Side-chain swaps in a minibinder against a stress-response A/B barrel protein

A phenylalanine sits in a loop just past the first helix of the target, a bacterial stress-response A/B barrel domain-containing protein, and side chains from both helices of an 82-residue minibinder gather around it. The binder also lies along that leucine-rich target helix and reaches a patch of alanines and polar loop residues.

Target sequence: MKTIILALLMTTLSSFANGELRHLVFFKFNDAATPEKIAIVEKAFAELPSKIDTVTGFEWGTNVSQEQKDKGFTHAFQLSFKDQAGLDAYLPHPAHKAFVTKLDGIIDDVFVFDYIAQ

Starting binder: SKEAVDREMLRIAKQMIKIAARLRQLEARIRYAAKKIAQGKDEKYYKRVFKAAHREFDRLLARWKIGHARYIILFIIDLALP

Predicted complex (target, then binder):
Amino acid sequence: MKTIILALLMTTLSSFANGELRHLVFFKFNDAATPEKIAIVEKAFAELPSKIDTVTGFEWGTNVSQEQKDKGFTHAFQLSFKDQAGLDAYLPHPAHKAFVTKLDGIIDDVFVFDYIAQ
Amino acid sequence: SKEAVDREMLRIAKQMIKIAARLRQLEARIRYAAKKIAQGKDEKYYKRVFKAAHREFDRLLARWKIGHARYIILFIIDLALP
């Protein structure tokens, strides 16, 4: 019985094991993306954490890699969330949808990578 | 005594089961609040629910982990008792 209880407790622990979620977004801009339009995107993205309360961390920057492996992506944005529920509140949020419209016509590609921090 | 160890282990296990059930309820509450925030409905209220549920979840998970560690220690002690 004690061994069965211990196994049950270990199974329960694994079902609740959580880390913060990192949401990484990379942009590759097309030829229609003027410096002014890119600046609008940068500012609008940086404003999202103040509008969407489930964001717990935010940083961004432009590519300084020298390895010739960036595939033309120039911008990286890292958002943090307490868990998946935080991201699920963010993606369909009206403020996020309004931000996405600012990408119309100037984005060549978007790369998204989500992971649970270890 | 071996009987005292067995009794304490059972007490801890029962408490941990109750905590686990509450953690599952809080997960459901968190998901519901997140859905409401995403819809733009009563965001101020559901932001408070979301944060409070996470706070309670973290508090109870910490208690669960303490009970788990104590259960393991008592399990080892029980193996060494005649």

Every structure and outcome here is a computed prediction, and none has been tested by experiment. Each variant is compared with the baseline, meaning the best design so far, and all swaps are in the binder.

Q: Ala38, in the binder's first helix, rests against the target's Ala89. Would the Ala38Val variant be predicted to outcompete the baseline for the target?

A: No, plausibly it would lose. The variant cannot be placed on the target with confidence. A likely reason is that two facing alanines allow a close approach, leaving little room for a branched valine.

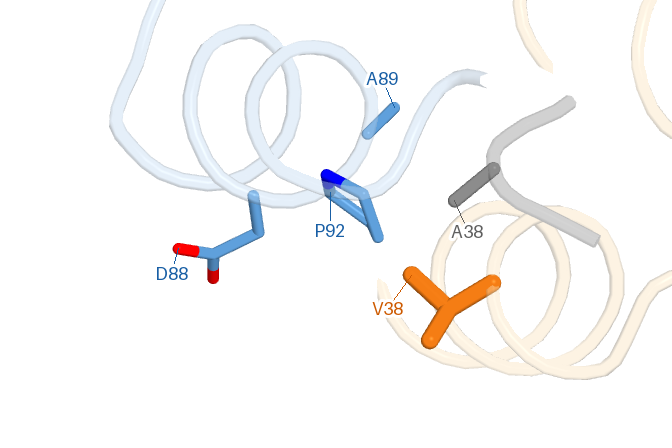
Ala38Val near target Asp88, Ala89 and Pro92, with the old side chain gray, the new one orange and target residues blue. Here and below, any dashes link polar atoms that lie close in one sampled model; a bond that most other predictions lack is treated as absent in the text.

Q: Binder Met9 touches target Lys2, binder Phe50 lies on target Thr54 and Ala85, and binder Asp58 forms a salt bridge with target Lys82. Is the predicted effect of Met9Glu + Phe50Val + Asp58Leu on affinity positive, negative, or null?

A: Negative. No reliable bound arrangement emerges. Losing an aromatic ring and a charge pair could both hurt, but the three swaps cannot be judged separately.

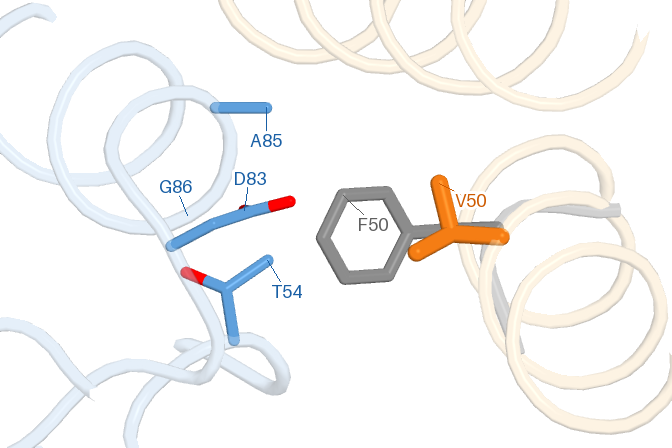
Phe50Val, with the variant laid onto the baseline's pose, near target Thr54, Asp83, Ala85 and Gly86.

Q: His68, in the binder's second helix, contacts Leu9 and Met10 of the target helix. Hypothetically, would His68Glu make predicted binding worse or better?

A: Neither better nor worse, so histidine stays. Glu68 keeps only the contact with target Met10, while binder Ile72 picks up target Leu6. Perhaps neither polar side chain gets much out of this greasy surface.

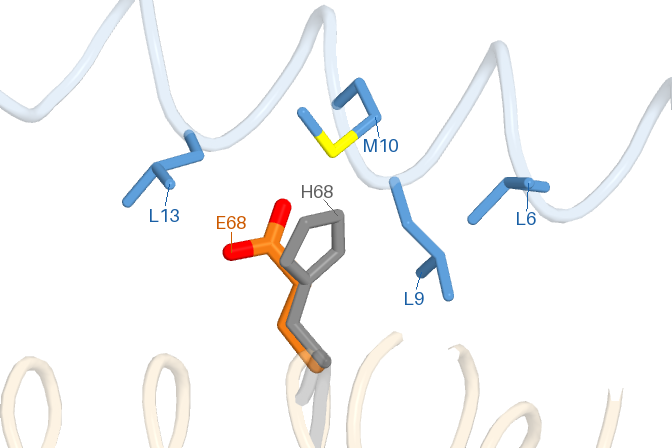
His68Glu beside target Leu6, Leu9, Met10 and Leu13.

Q: Ala34, in the binder's first helix, sits against target Ala85. What is your verdict on Ala34Arg: a help, a hindrance, or neither for modelled binding?

A: A hindrance. The binder's position becomes uncertain. Ala34 is one helical turn from Ala38, and a long, charged arginine probably cannot fit where a methyl group meets the target.

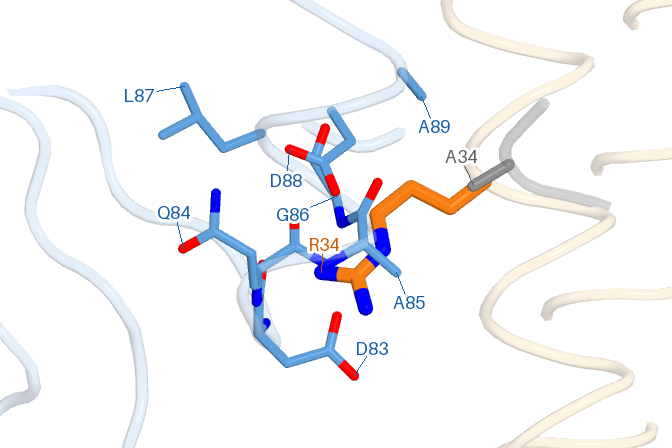
Ala34Arg, with the variant laid onto the baseline's pose, beside target residues Asp83 through Ala89.

Q: Binder Leu23 touches Phe16, the target's loop phenylalanine. Binder Glu43 hydrogen-bonds to target His93, and binder Phe50 covers target Thr54 and Ala85. In the prediction, does Leu23Gly + Glu43Ala + Phe50Ile favour binding or disfavour it?

A: It disfavours it, and leaves no trustworthy complex to inspect. Every swap shrinks a contacting side chain, and glycine may also loosen the middle of a helix, so any of them could contribute.

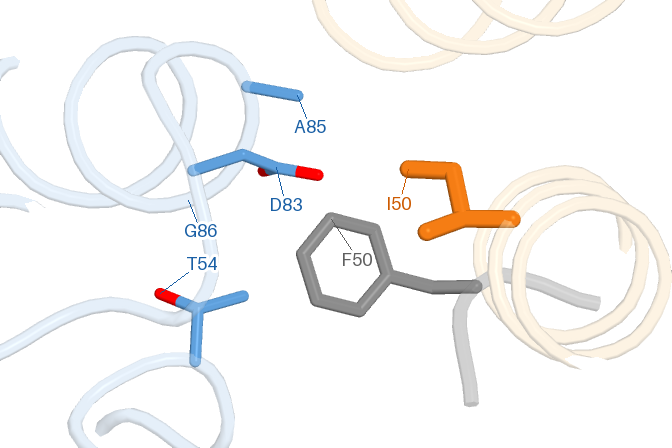
Phe50Ile near target Thr54, Asp83, Ala85 and Gly86.

Q: Binder Ala38 meets target Ala89, binder Trp64 spans target Leu9, Thr12 and Leu13, and binder His68 touches target Leu9 and Met10. What is the expected binding outcome of Ala38Glu + Trp64Lys + His68Glu?

A: Probably diminished binding, with no dependable placement on the target. All three swaps bring charge to largely nonpolar contacts. Since His68Glu alone makes little difference, suspicion falls on the other two or on the combination.

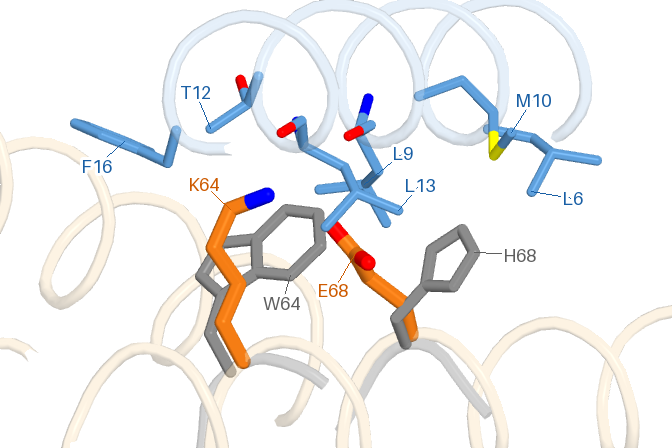
Trp64Lys + His68Glu, with the variant laid onto the baseline's pose, near target Leu9, Met10, Thr12 and Leu13.

Q: The contact between binder Ala38 and target Ala89 is hydrophobic. Would the Ala38Ile variant be expected to outcompete the baseline?

A: No, plausibly it would lose. As with valine, the binder finds no convincing seat. Both results suggest that a bigger, branched side chain crowds this spot, however well its greasiness matches.

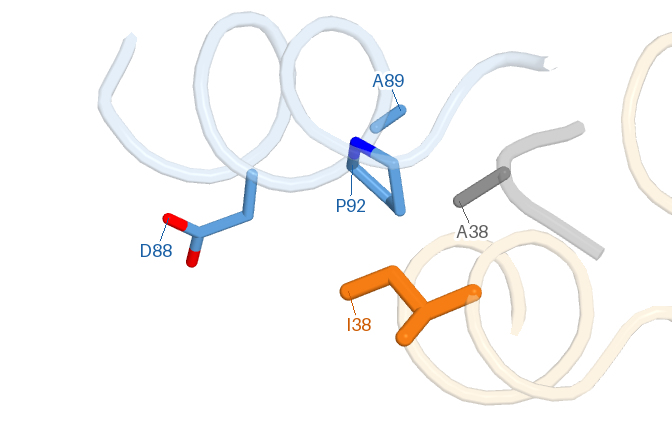
Ala38Ile near target Asp88, Ala89 and Pro92.

Q: Trp64, in the binder's second helix, lays its double ring over target Leu9, Thr12 and Leu13. Is the computed effect of Trp64Tyr on affinity positive, negative, or null?

A: Positive, and by a large margin, so this variant becomes the baseline. Tyr64 still lies against target Thr12 and Leu13 and now hydrogen-bonds to the backbone of target Leu9. Binder His68 also reaches target Leu13. The smaller ring may let the helices settle together more snugly, and the new hydrogen bond need not be the main cause.

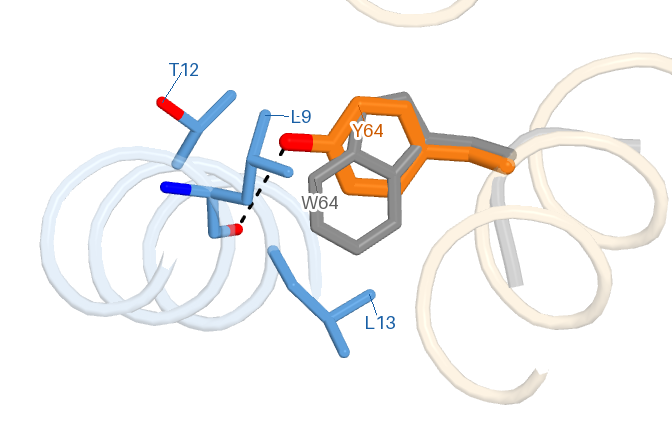
Trp64Tyr beside target Leu9, Thr12 and Leu13.

Q: Binder Arg24 leans on target Phe16, binder Ala34 meets target Ala85, and binder Lys47 forms a salt bridge with target Asp53. Would Arg24Gly + Ala34Val + Lys47Asn make predicted binding worse or better?

A: Much worse. The complex can no longer be modelled with confidence. Glycine within a helix, crowding at position 34 and the loss of a charge pair are all possible causes, and this variant cannot separate them.

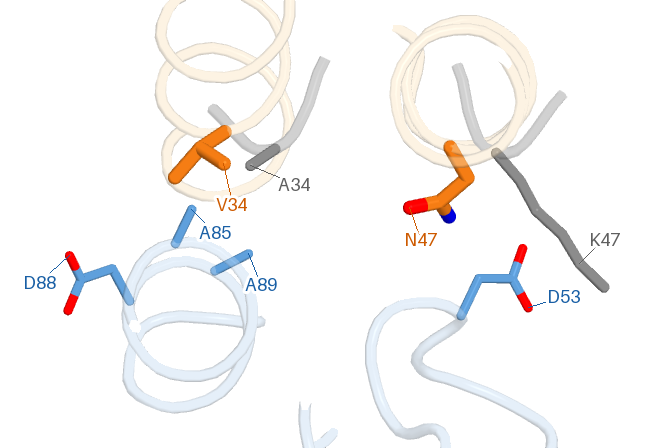
Ala34Val + Lys47Asn near target Asp53, Ala85, Asp88 and Ala89.

Q: Binder Ala38 now touches target Ala89 and Pro92, binder Phe50 rests on target Thr54 and Ala85, and binder Arg70 has no lasting partner on the target. Is Ala38Gly + Phe50Tyr + Arg70Ile a help, a hindrance, or neither for predicted binding?

A: Neither, really, and the baseline stays. Gly38 makes a backbone-to-backbone hydrogen bond with target His93, Tyr50 keeps only target Thr54, and Ile70 stays out of the interface. Packing is lost between binder Ile37 and target Ala89, and between binder His54 and target Asp83. Gains and losses may simply cancel.

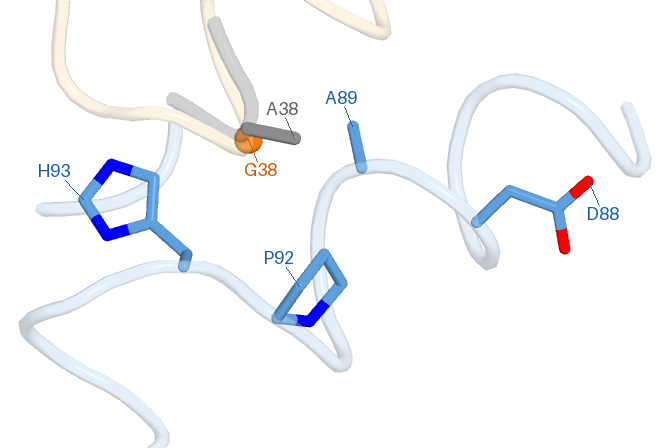
Ala38Gly near target Asp88, Ala89, Pro92 and His93.

Q: Arg24, in the binder's first helix, is one of the side chains around target Phe16. Is Arg24Phe predicted to favour binding or disfavour it?

A: To disfavour it. Phe24 still touches target Phe16, binder Tyr64 adds packing against target Leu9, and binder His54 loses its packing against target Asp83. These contacts do not clearly explain the decline, but they show that offering one aromatic ring to another is no guarantee of a gain.

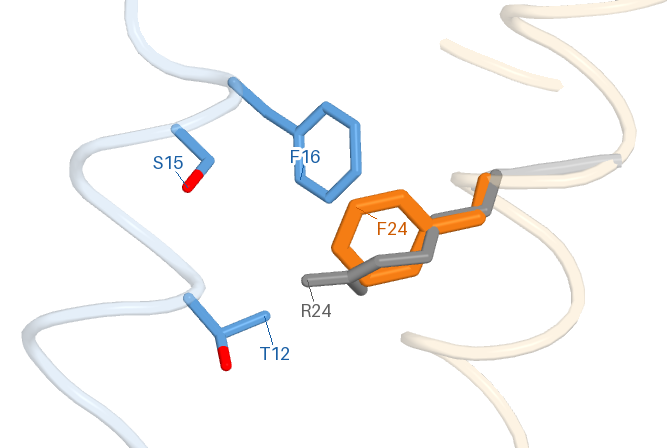
Arg24Phe beside target Thr12, Ser15 and Phe16.

Q: Binder Leu23 contacts target Phe16, binder Ala38 contacts target Ala89 and Pro92, and binder Lys47 pairs its charge with target Asp53. What is the expected binding outcome of Leu23Met + Ala38Gly + Lys47Ser?

A: Probably improved binding, and all three swaps enter the baseline. Met23 stays on target Phe16, where binder Ala20 joins it. The Gly38 backbone hydrogen-bonds to that of target His93, and Ser47 replaces the salt bridge to target Asp53 with a hydrogen bond. Binder His54 again loses its packing against target Asp83, so that loss is not decisive. Smaller residues at 38 and 47 may permit a closer approach, though no single swap can take the credit.

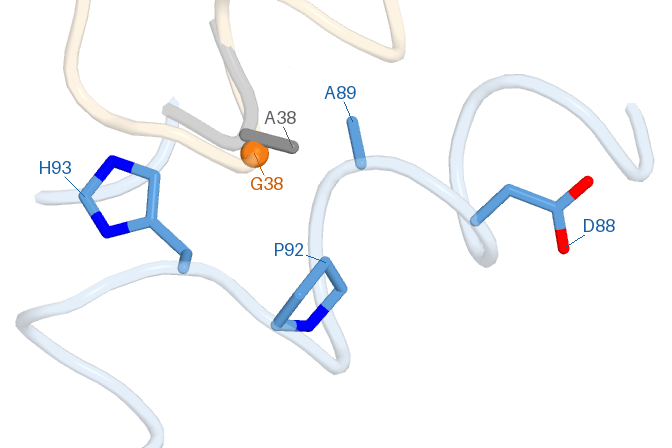
Ala38Gly beside target Asp88, Ala89, Pro92 and His93.

Q: Binder His68 now lies among target Leu9, Met10 and Leu13. Would the His68Met variant be predicted to outcompete the baseline?

A: Yes, plausibly it would, and it becomes the baseline. Met68 touches the same target residues, so the difference probably lies in the quality of the contact. A flexible, nonpolar side chain should suit leucine and methionine better than either histidine or the glutamate tried earlier.

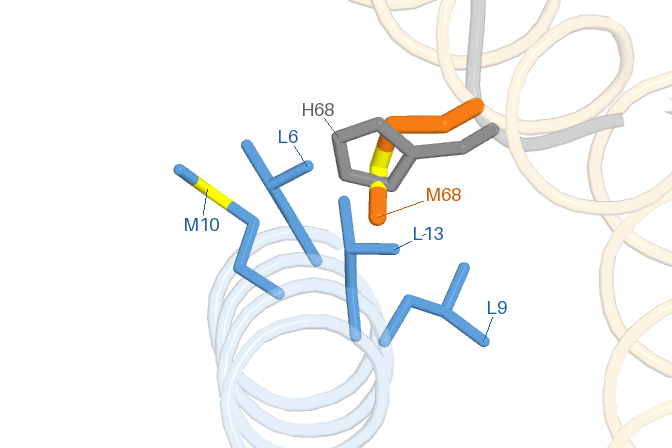
His68Met beside target Leu6, Leu9, Met10 and Leu13.

Q: Binder Tyr64 hydrogen-bonds to the backbone of target Leu9 and rests on target Thr12 and Leu13. Is the predicted effect of Tyr64Leu on affinity positive, negative, or null?

A: Roughly null, so tyrosine stays. Leu64 lies against target Leu13 and Phe16 without that hydrogen bond. This suggests that the position mainly needs a hydrophobic side chain less bulky than tryptophan.

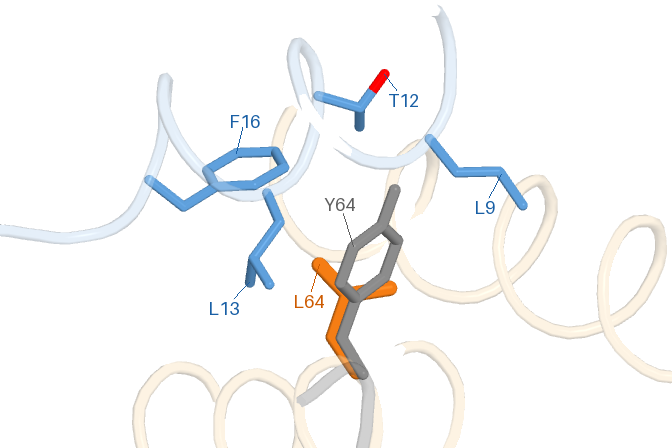
Tyr64Leu beside target Leu9, Thr12, Leu13 and Phe16.

Q: Phe75, late in the binder's second helix, covers target Lys2, Thr3 and Leu6. What is your verdict on Phe75Tyr: a help, a hindrance, or neither for modelled binding?

A: Neither, really, and it is not kept. Tyr75 retains those contacts and adds a hydrogen bond to target Thr3. That bond may do little more than replace those the two groups would make with water.

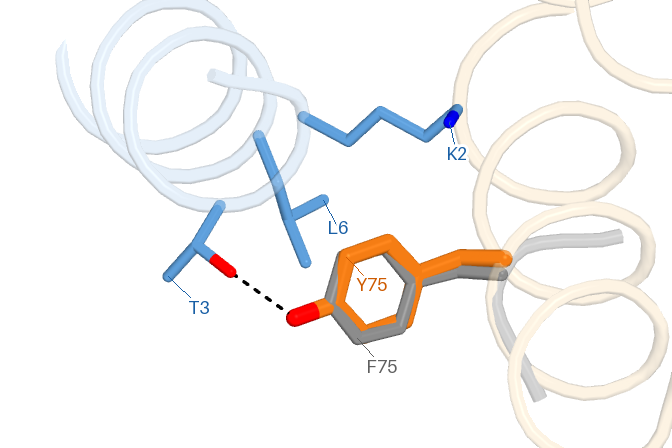
Phe75Tyr beside target Lys2, Thr3 and Leu6.

Q: Binder Ala34 still faces Ala85 in a target helix. Hypothetically, would Ala34Trp make predicted binding worse or better?

A: Far worse. Trp34 touches target Gln118 instead, binder Ile37 leaves target Thr54 and Ala89, and binder Glu43 loses its hydrogen bond to target His93. The big ring apparently forces a different arrangement, which fits the poor result with arginine here.

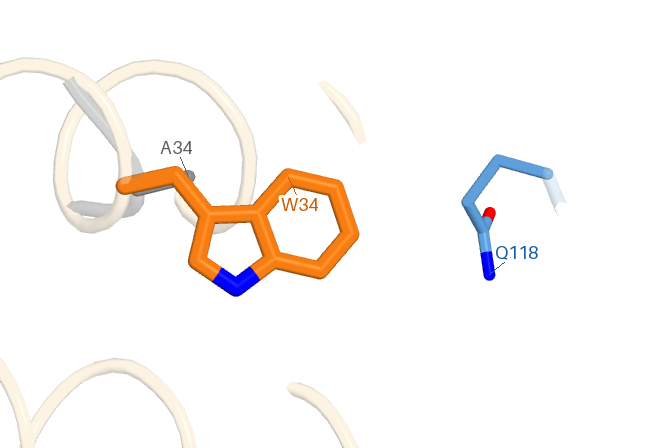
Ala34Trp near target Gln118, with the old binder laid onto the new pose.

Q: Glu43, early in the binder's second helix, both touches and hydrogen-bonds to target His93. In the prediction, does Glu43Asp favour binding or disfavour it?

A: Neither, it seems, and glutamate stays. Asp43, shorter by one carbon, has no persistent contact with the target. The side-chain bond to target His93 therefore appears to be worth little in this baseline.

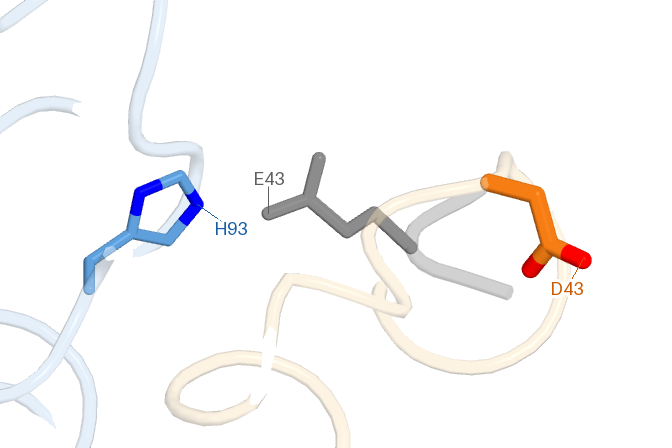
Glu43Asp near target His93.

Q: Phe57, midway along the binder's second helix, sits against target Phe16. What is the expected binding outcome of Phe57Tyr?

A: Probably unchanged binding, so the baseline stands. Tyr57 keeps target Phe16, touches target Ala17 and hydrogen-bonds to its backbone. Binder Leu61 and Tyr64 gain contact with target Phe16 while binder Glu27 loses it. The residues around the ring seem to rearrange without a net benefit.

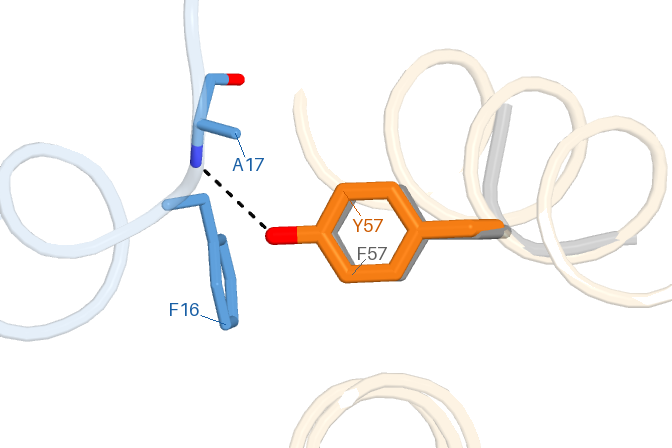
Phe57Tyr beside target Phe16 and Ala17.

The best design overall carries Leu23Met + Ala38Gly + Lys47Ser + Trp64Tyr + His68Met. It is predicted to bind far better than the starting binder, and its interface is modelled with confidence.

Final binder: SKEAVDREMLRIAKQMIKIAARMRQLEARIRYAAKKIGQGKDEKYYSRVFKAAHREFDRLLARYKIGMARYIILFIIDLALP

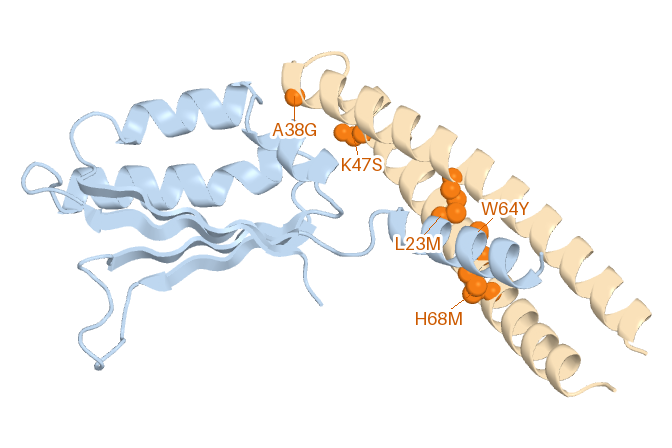
The whole final complex, with the target pale blue, the binder pale orange and the side chains that differ from the start as orange spheres.

Along the target's first helix, the predictions favour hydrophobic side chains of moderate size: tyrosine or leucine over tryptophan at binder position 64, and methionine over a polar residue at 68. Binder Met16, Tyr71 and Phe75 extend this surface, while binder Asp6 and Asp78 pair with target Lys2. Target Phe16 is enclosed by binder Ala20, Met23, Arg24, Glu27 and Phe57, with arginine preferred to phenylalanine at 24.

Opposite target Ala85 and Ala89, the predictions favour very small residues: alanine at binder position 34, and alanine or glycine at 38, the glycine doing best alongside Met23 and Ser47. Larger side chains at 34 or 38 are the clearest thing to avoid. Binder Phe50 and Asp58 are reasonable to keep, though neither is tested alone. Adding hydrogen bonds at binder positions 57 and 75, or dropping one at 43, changes little, so this target appears to reward a close fit more than extra polar contacts.